Client: Which surface does this nanobody cover on its target, an N-acetyltransferase domain-containing protein?

The target sequence is: MGDLEIRPTTAEDIPAVVAMLADDPLGARRESPDDLGPYLAAFERLRVDPNQHLVVAVRDGRVVGTLQLTIVPGLSRRGATRSIVEGVRIHRDERGGGLGTQLIEWAIDESRRQNCHLVQLTSDKTRTDAHRFYERLGFEASHTGFKLQL

The starting nanobody is: DVQLVESGGGLVQPGGSLRLSCAASGRTDSILVMGWFRQAPGKEREFIGAIFRLSGSTYYAVSEKGRFTISRDNSKNTLYLQMNSLRPEDTAVYYCAANERLNRLEREESYDYWGQGTLVTVSS

Consultant: It covers a mostly helical patch. The binder's CDR2 lies along target Thr101, Gln102, Glu105, Ile108, Asp109 and Arg112, while CDR3 shares part of that stretch and reaches target Leu137 and Gly138. Numbering is sequential along each chain, with no antibody scheme. All structures and outcomes here are computed predictions, untested by experiment.

Client: What does Leu102Met do in the binder's CDR3?

Consultant: Computed binding goes down sharply. Leucine rests against target Glu105, Ile108 and Leu137, and its backbone hydrogen-bonds to that of Leu137. Methionine yields no reliable pose, suggesting that being nonpolar is not enough here.

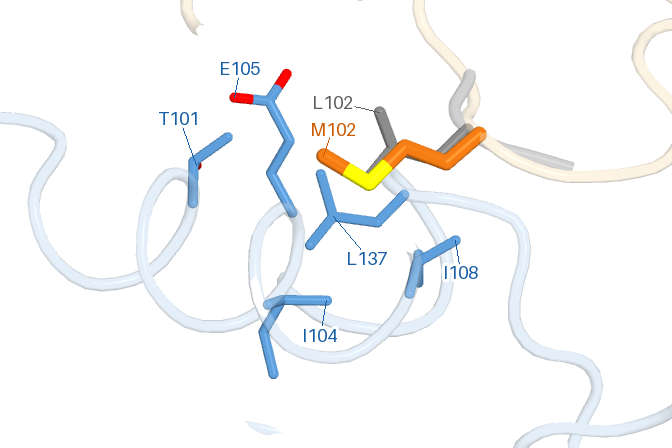
Leu102Met, with the old side chain gray, the new one orange, and target residues including Glu105, Ile108 and Leu137 blue. Here and below, any dashes link polar atoms that lie close in one sampled model; the description keeps to bonds found in a majority of the models.

Client: How about Leu54Tyr in CDR2 with Arg101Gln and Leu105Phe in CDR3?

Consultant: The predicted effect is positive, and this variant becomes the working design. Tyr54 keeps leucine's contacts with target Thr101 and Gln102, adding packing and a backbone hydrogen bond to Glu105. Gln101 retains target Gly138, touches Leu137 and hydrogen-bonds to the Glu135 backbone. Phe105 lies against target Arg112, a pairing that suits an aromatic ring, whereas leucine has no lasting contact.

Elsewhere, binder Leu32 gains contact with target Thr101, and binder Phe52 and Ser55 with Asp109. The replacements come together, so none can take sole credit.

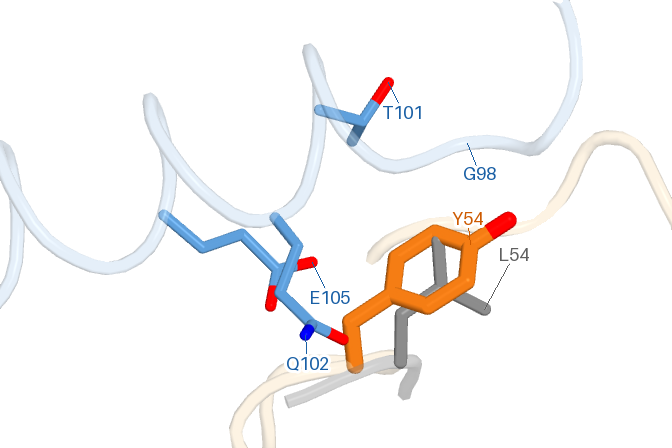
Leu54Tyr beside target Thr101, Gln102 and Glu105.

Client: And Leu102His?

Consultant: It is disfavored by the calculation. Histidine keeps leucine's contacts and adds hydrogen bonds to target Glu105 and the Leu137 backbone, while binder Leu32 loses target Thr101. The new bonds may not repay the cost of burying a polar ring against nonpolar side chains.

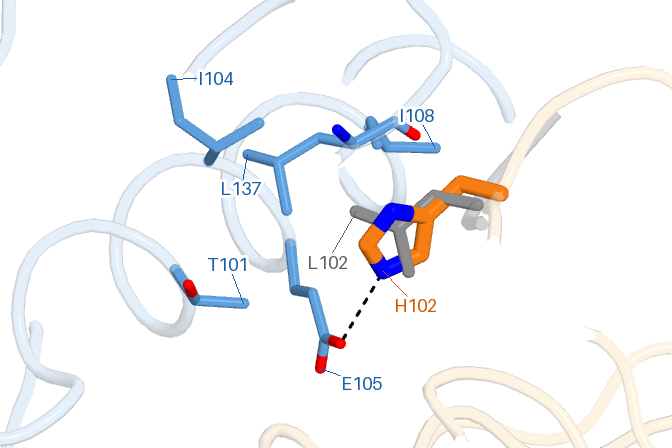
Leu102His among target Glu105, Ile108 and Leu137.

Client: What about Leu102Asn?

Consultant: The predicted effect is strongly negative, and the binder cannot be placed with confidence. Asparagine branches like leucine, but its amide is probably a poor partner for target Ile108 and Leu137.

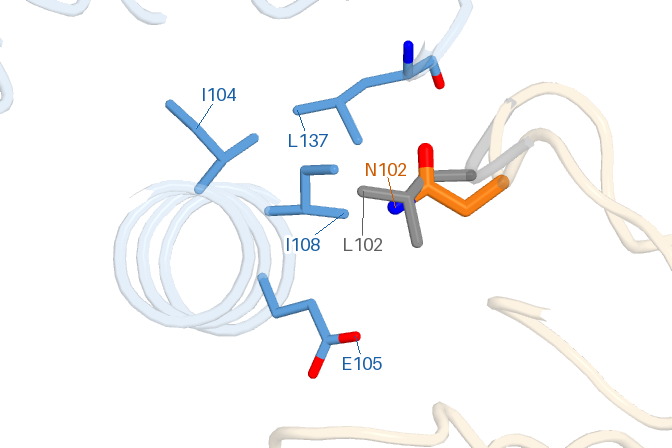
Leu102Asn laid onto the working design's pose, near target Ile108 and Leu137.

Client: How does Arg53Val in CDR2 fare?

Consultant: Computed binding goes down. Either residue only grazes target Glu105, so the cause may be indirect. Binder Ser55 gains packing against Glu105, but Tyr54 loses its backbone hydrogen bond there, and binder Leu32 and Phe52 lose target Thr101 and Asp109, respectively.

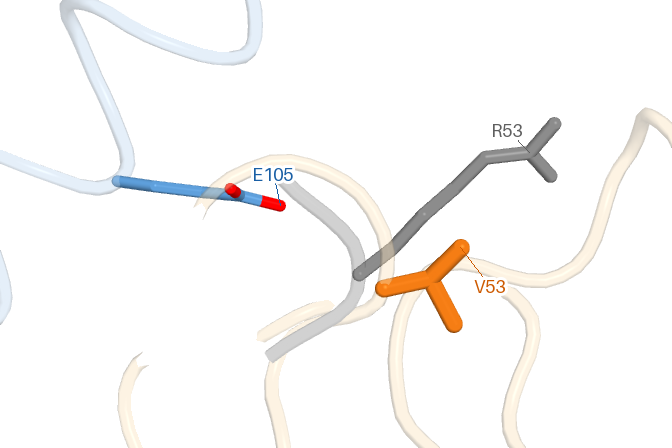
Arg53Val next to target Glu105.

Client: What if CDR3 takes Gln101Thr, Leu102Ser and Glu106Tyr?

Consultant: That is computed to be highly unfavorable, with no dependable pose. It replaces Gln101, which bonds to the target's Glu135 backbone, the packed Leu102, and Glu106, which forms a salt bridge with target Arg112. Losing leucine could suffice, but this variant does not isolate it.

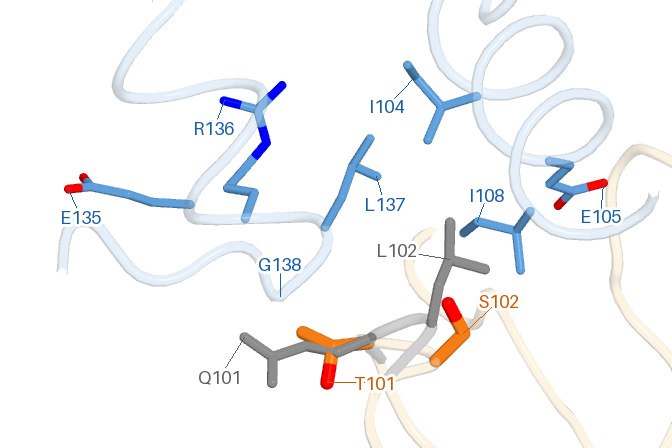
Leu102Ser and Gln101Thr overlaid on the working design's pose, with target Ile108, Glu135 and Leu137.

Client: And Tyr59Asp in CDR2?

Consultant: The predicted effect is negative. Tyrosine hydrogen-bonds to target Asp109 and leans on Arg112. Aspartate trades both for a salt bridge with Arg112, while binder Ser55 loses its bond to Asp109 and Leu32 loses target Thr101. The charge pair apparently cannot compensate.

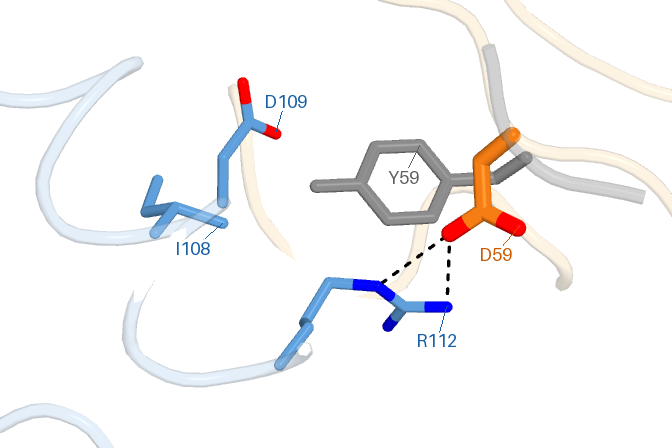
Tyr59Asp with target Ile108, Asp109 and Arg112.

Client: What comes of Tyr54Gln, Ser55Gly and Ser57Gly, all in CDR2?

Consultant: Computed binding goes down steeply, and no convincing complex emerges. In the working design, Tyr54 covers target Thr101, Gln102 and Glu105, and both serines hydrogen-bond to Asp109. Glycines lack hydroxyls and may loosen the loop, though each replacement's share is unknown.

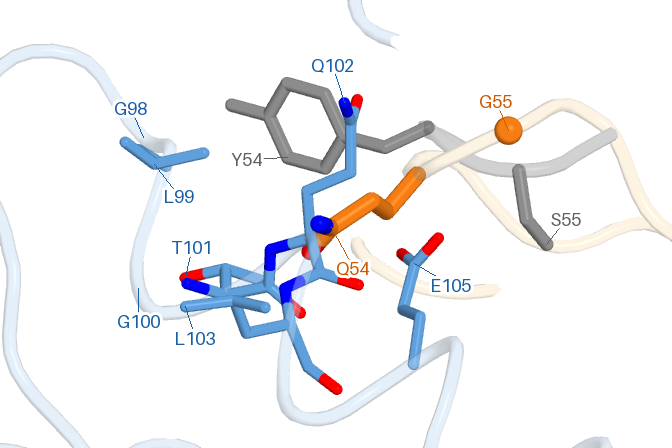
Tyr54Gln and Ser55Gly laid onto the working design's pose, near target Thr101, Gln102 and Glu105.

Client: What about Ser55Asp alone?

Consultant: The calculation strongly disfavors it and gives no trustworthy pose. Serine bonds to target Glu105 through its backbone and also to Asp109. A negative charge beside those two carboxylates would probably be repelled.

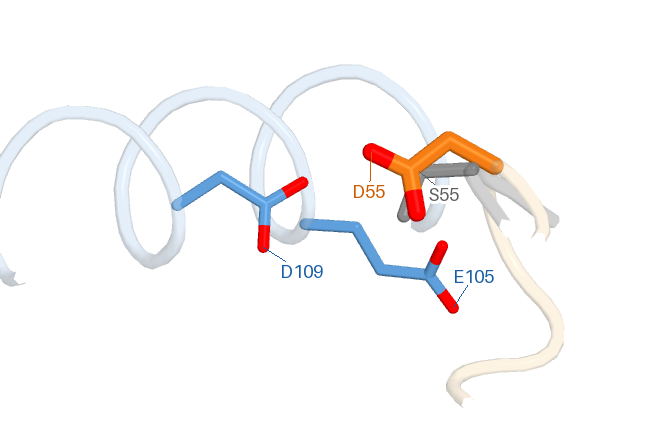
Ser55Asp overlaid on the working design's pose, beside target Glu105 and Asp109.

Client: How does Asn103His in CDR3 compare?

Consultant: It is computed to be unfavorable. Histidine keeps asparagine's contact with target Gly138 and adds a hydrogen bond to its backbone, so the contacts do not explain the decline.

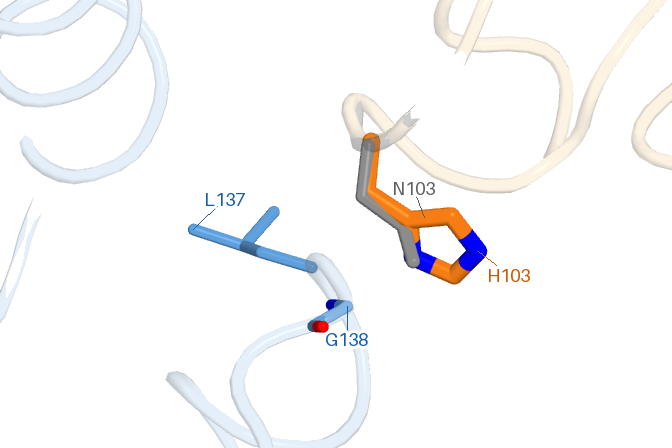
Asn103His near target Leu137 and Gly138.

Client: And Phe52Met in CDR2?

Consultant: Computed binding goes up, and Met52 joins the working design. Phenylalanine touches target Glu105, Ile108 and Asp109, while methionine keeps only Glu105 and Ile108. Its flexible chain may fit the helix more comfortably than a rigid ring.

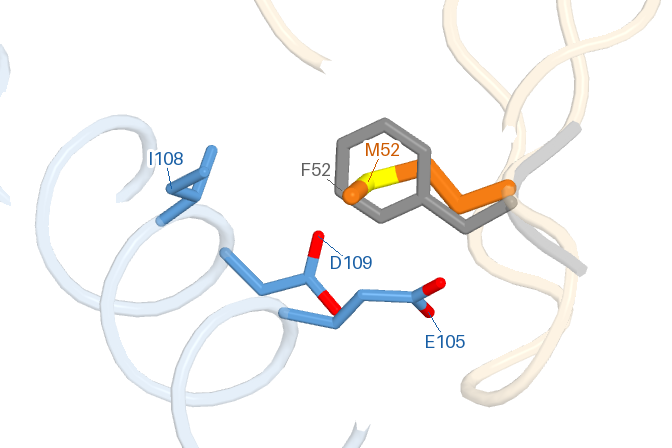
Phe52Met with target Glu105, Ile108 and Asp109.

Client: What does Ser30Asn do in CDR1?

Consultant: The predicted effect is about neutral. Neither residue has a persistent target contact, and the working design keeps serine.

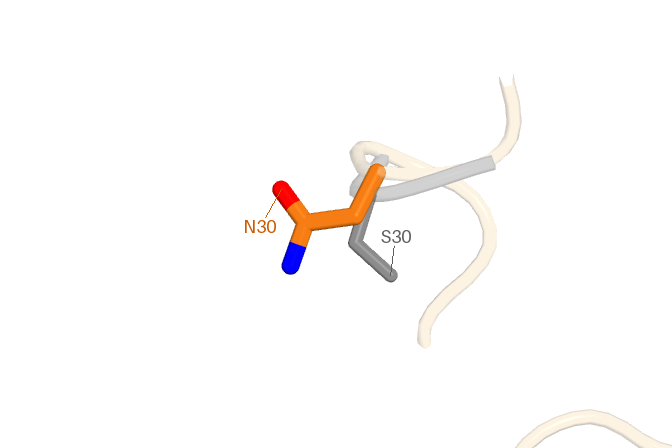
Ser30Asn, with no target residue close enough to draw.

Client: How about Tyr54Arg?

Consultant: Its predicted effect is negative. Arginine keeps target Gln102 and forms a salt bridge with Glu105, but gives up tyrosine's packing against Thr101 and Glu105. The backbone hydrogen bonds from binder positions 54 and 55 to Glu105 also disappear, although Met52 gains target Asp109. The ring and those bonds seem worth more than the charge pair.

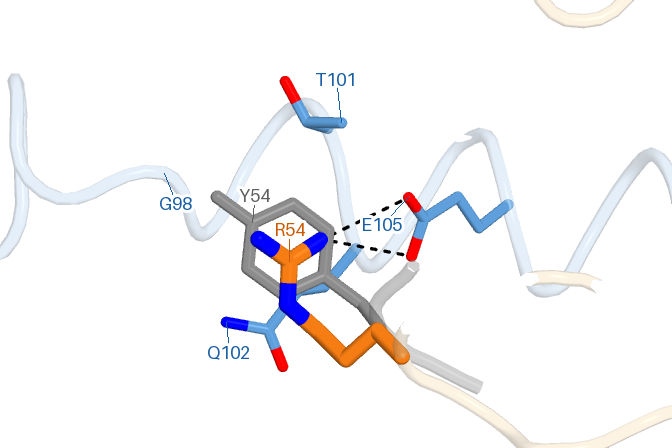
Tyr54Arg beside target Thr101, Gln102 and Glu105.

Client: And Met52Asp, Ser55Pro and Phe105Ile together?

Consultant: They are heavily disfavored by the calculation, leaving the binder's placement uncertain. Aspartate brings negative charge to where methionine meets target Glu105 and Ile108, proline lacks serine's backbone NH and hydroxyl, and isoleucine removes the ring on target Arg112. Any of these could contribute.

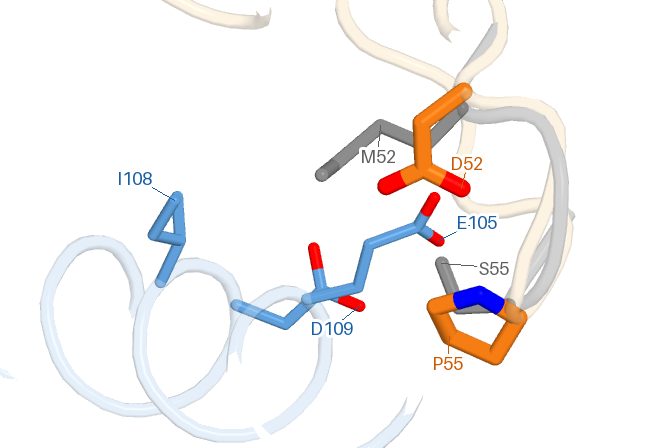
Ser55Pro and Met52Asp laid onto the working design's pose, with target Glu105, Ile108 and Asp109.

Client: What happens with Asn99Lys in CDR3?

Consultant: It is favored by the calculation and enters the working design. Neither residue touches the target steadily, so direct contacts do not account for the gain.

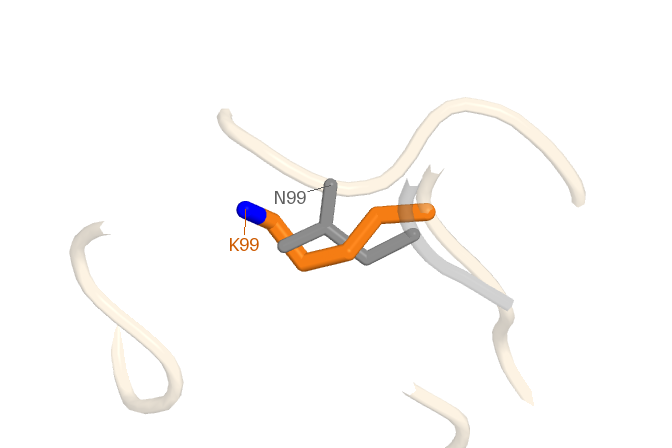
Asn99Lys, with no target residue within drawing range.

Client: What about Met52Arg, Ser55Asn and Gln101Met?

Consultant: Computed binding goes far down, with no credible pose. Arginine and asparagine may crowd target Glu105, Ile108 and Asp109, where Met52 and Ser55 sit, and methionine lacks the amide with which Gln101 bonds to the target's Glu135 backbone. Their effects cannot be separated.

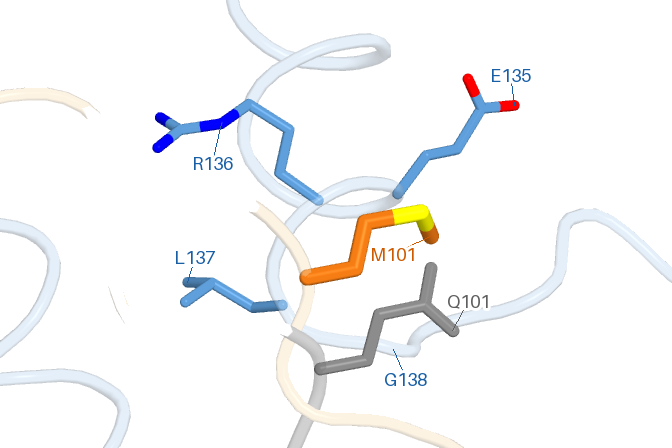
Gln101Met near target Glu135, Leu137 and Gly138.

Client: And Leu102Thr?

Consultant: It is computed to be very unfavorable, and the binding arrangement is unresolved. Shorter, polar and branched close to the backbone, threonine probably cannot fill leucine's place against target Ile108 and Leu137.

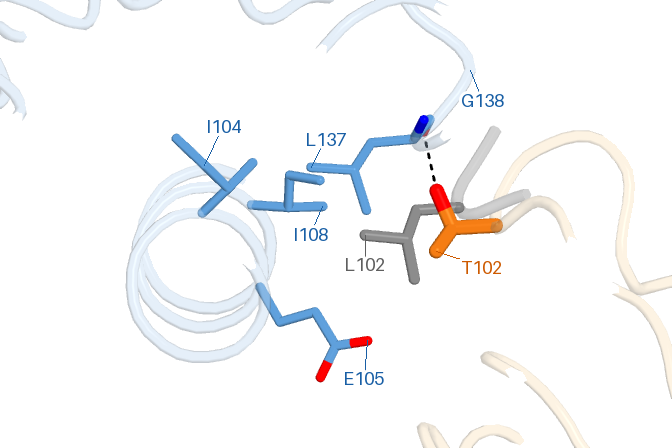
Leu102Thr with target Glu105, Ile108 and Leu137.

Client: Which design is best overall?

Consultant: The one carrying Phe52Met, Leu54Tyr, Asn99Lys, Arg101Gln and Leu105Phe. Its predicted binding is far better than the starting design's, and its interface is modelled with confidence.

Its sequence is: DVQLVESGGGLVQPGGSLRLSCAASGRTDSILVMGWFRQAPGKEREFIGAIMRYSGSTYYAVSEKGRFTISRDNSKNTLYLQMNSLRPEDTAVYYCAAKEQLNRFEREESYDYWGQGTLVTVSS

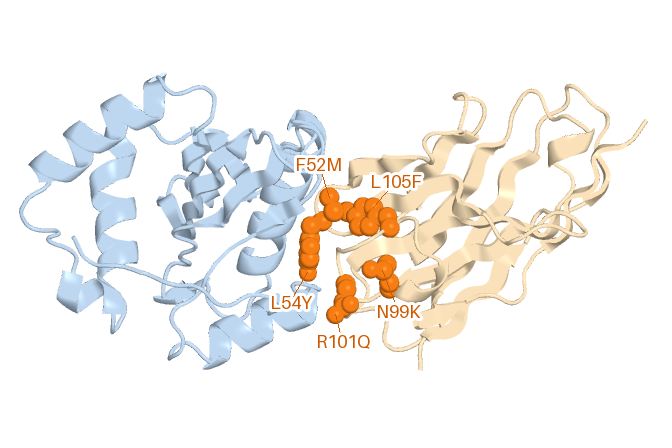
The final complex, with the target pale blue, the binder pale orange and the side chains that differ from the start as orange spheres.

Client: So what does this target want from a binder?

Consultant: In CDR3, the predictions favor leucine at binder position 102, against target Ile108 and Leu137. Both its shape and its nonpolar character appear to matter. In CDR2, they favor flexible, nonpolar Met52, aromatic Tyr54 and small Ser55 around target Glu105, with the hydroxyls of binder Ser55, Ser57 and Tyr59 bonding to target Asp109.

Binder Gln101 offers an amide to the target's Glu135 backbone and Phe105 a ring to target Arg112, though neither is assessed alone. Binder Arg53 and Lys99 are favored despite little or no direct contact.

The predictions argue against replacing Leu102, putting an acid at binder position 55, or trading Tyr54 or Tyr59 for a salt bridge. On this surface, an added hydrogen bond or charge pair is no guarantee of better computed binding.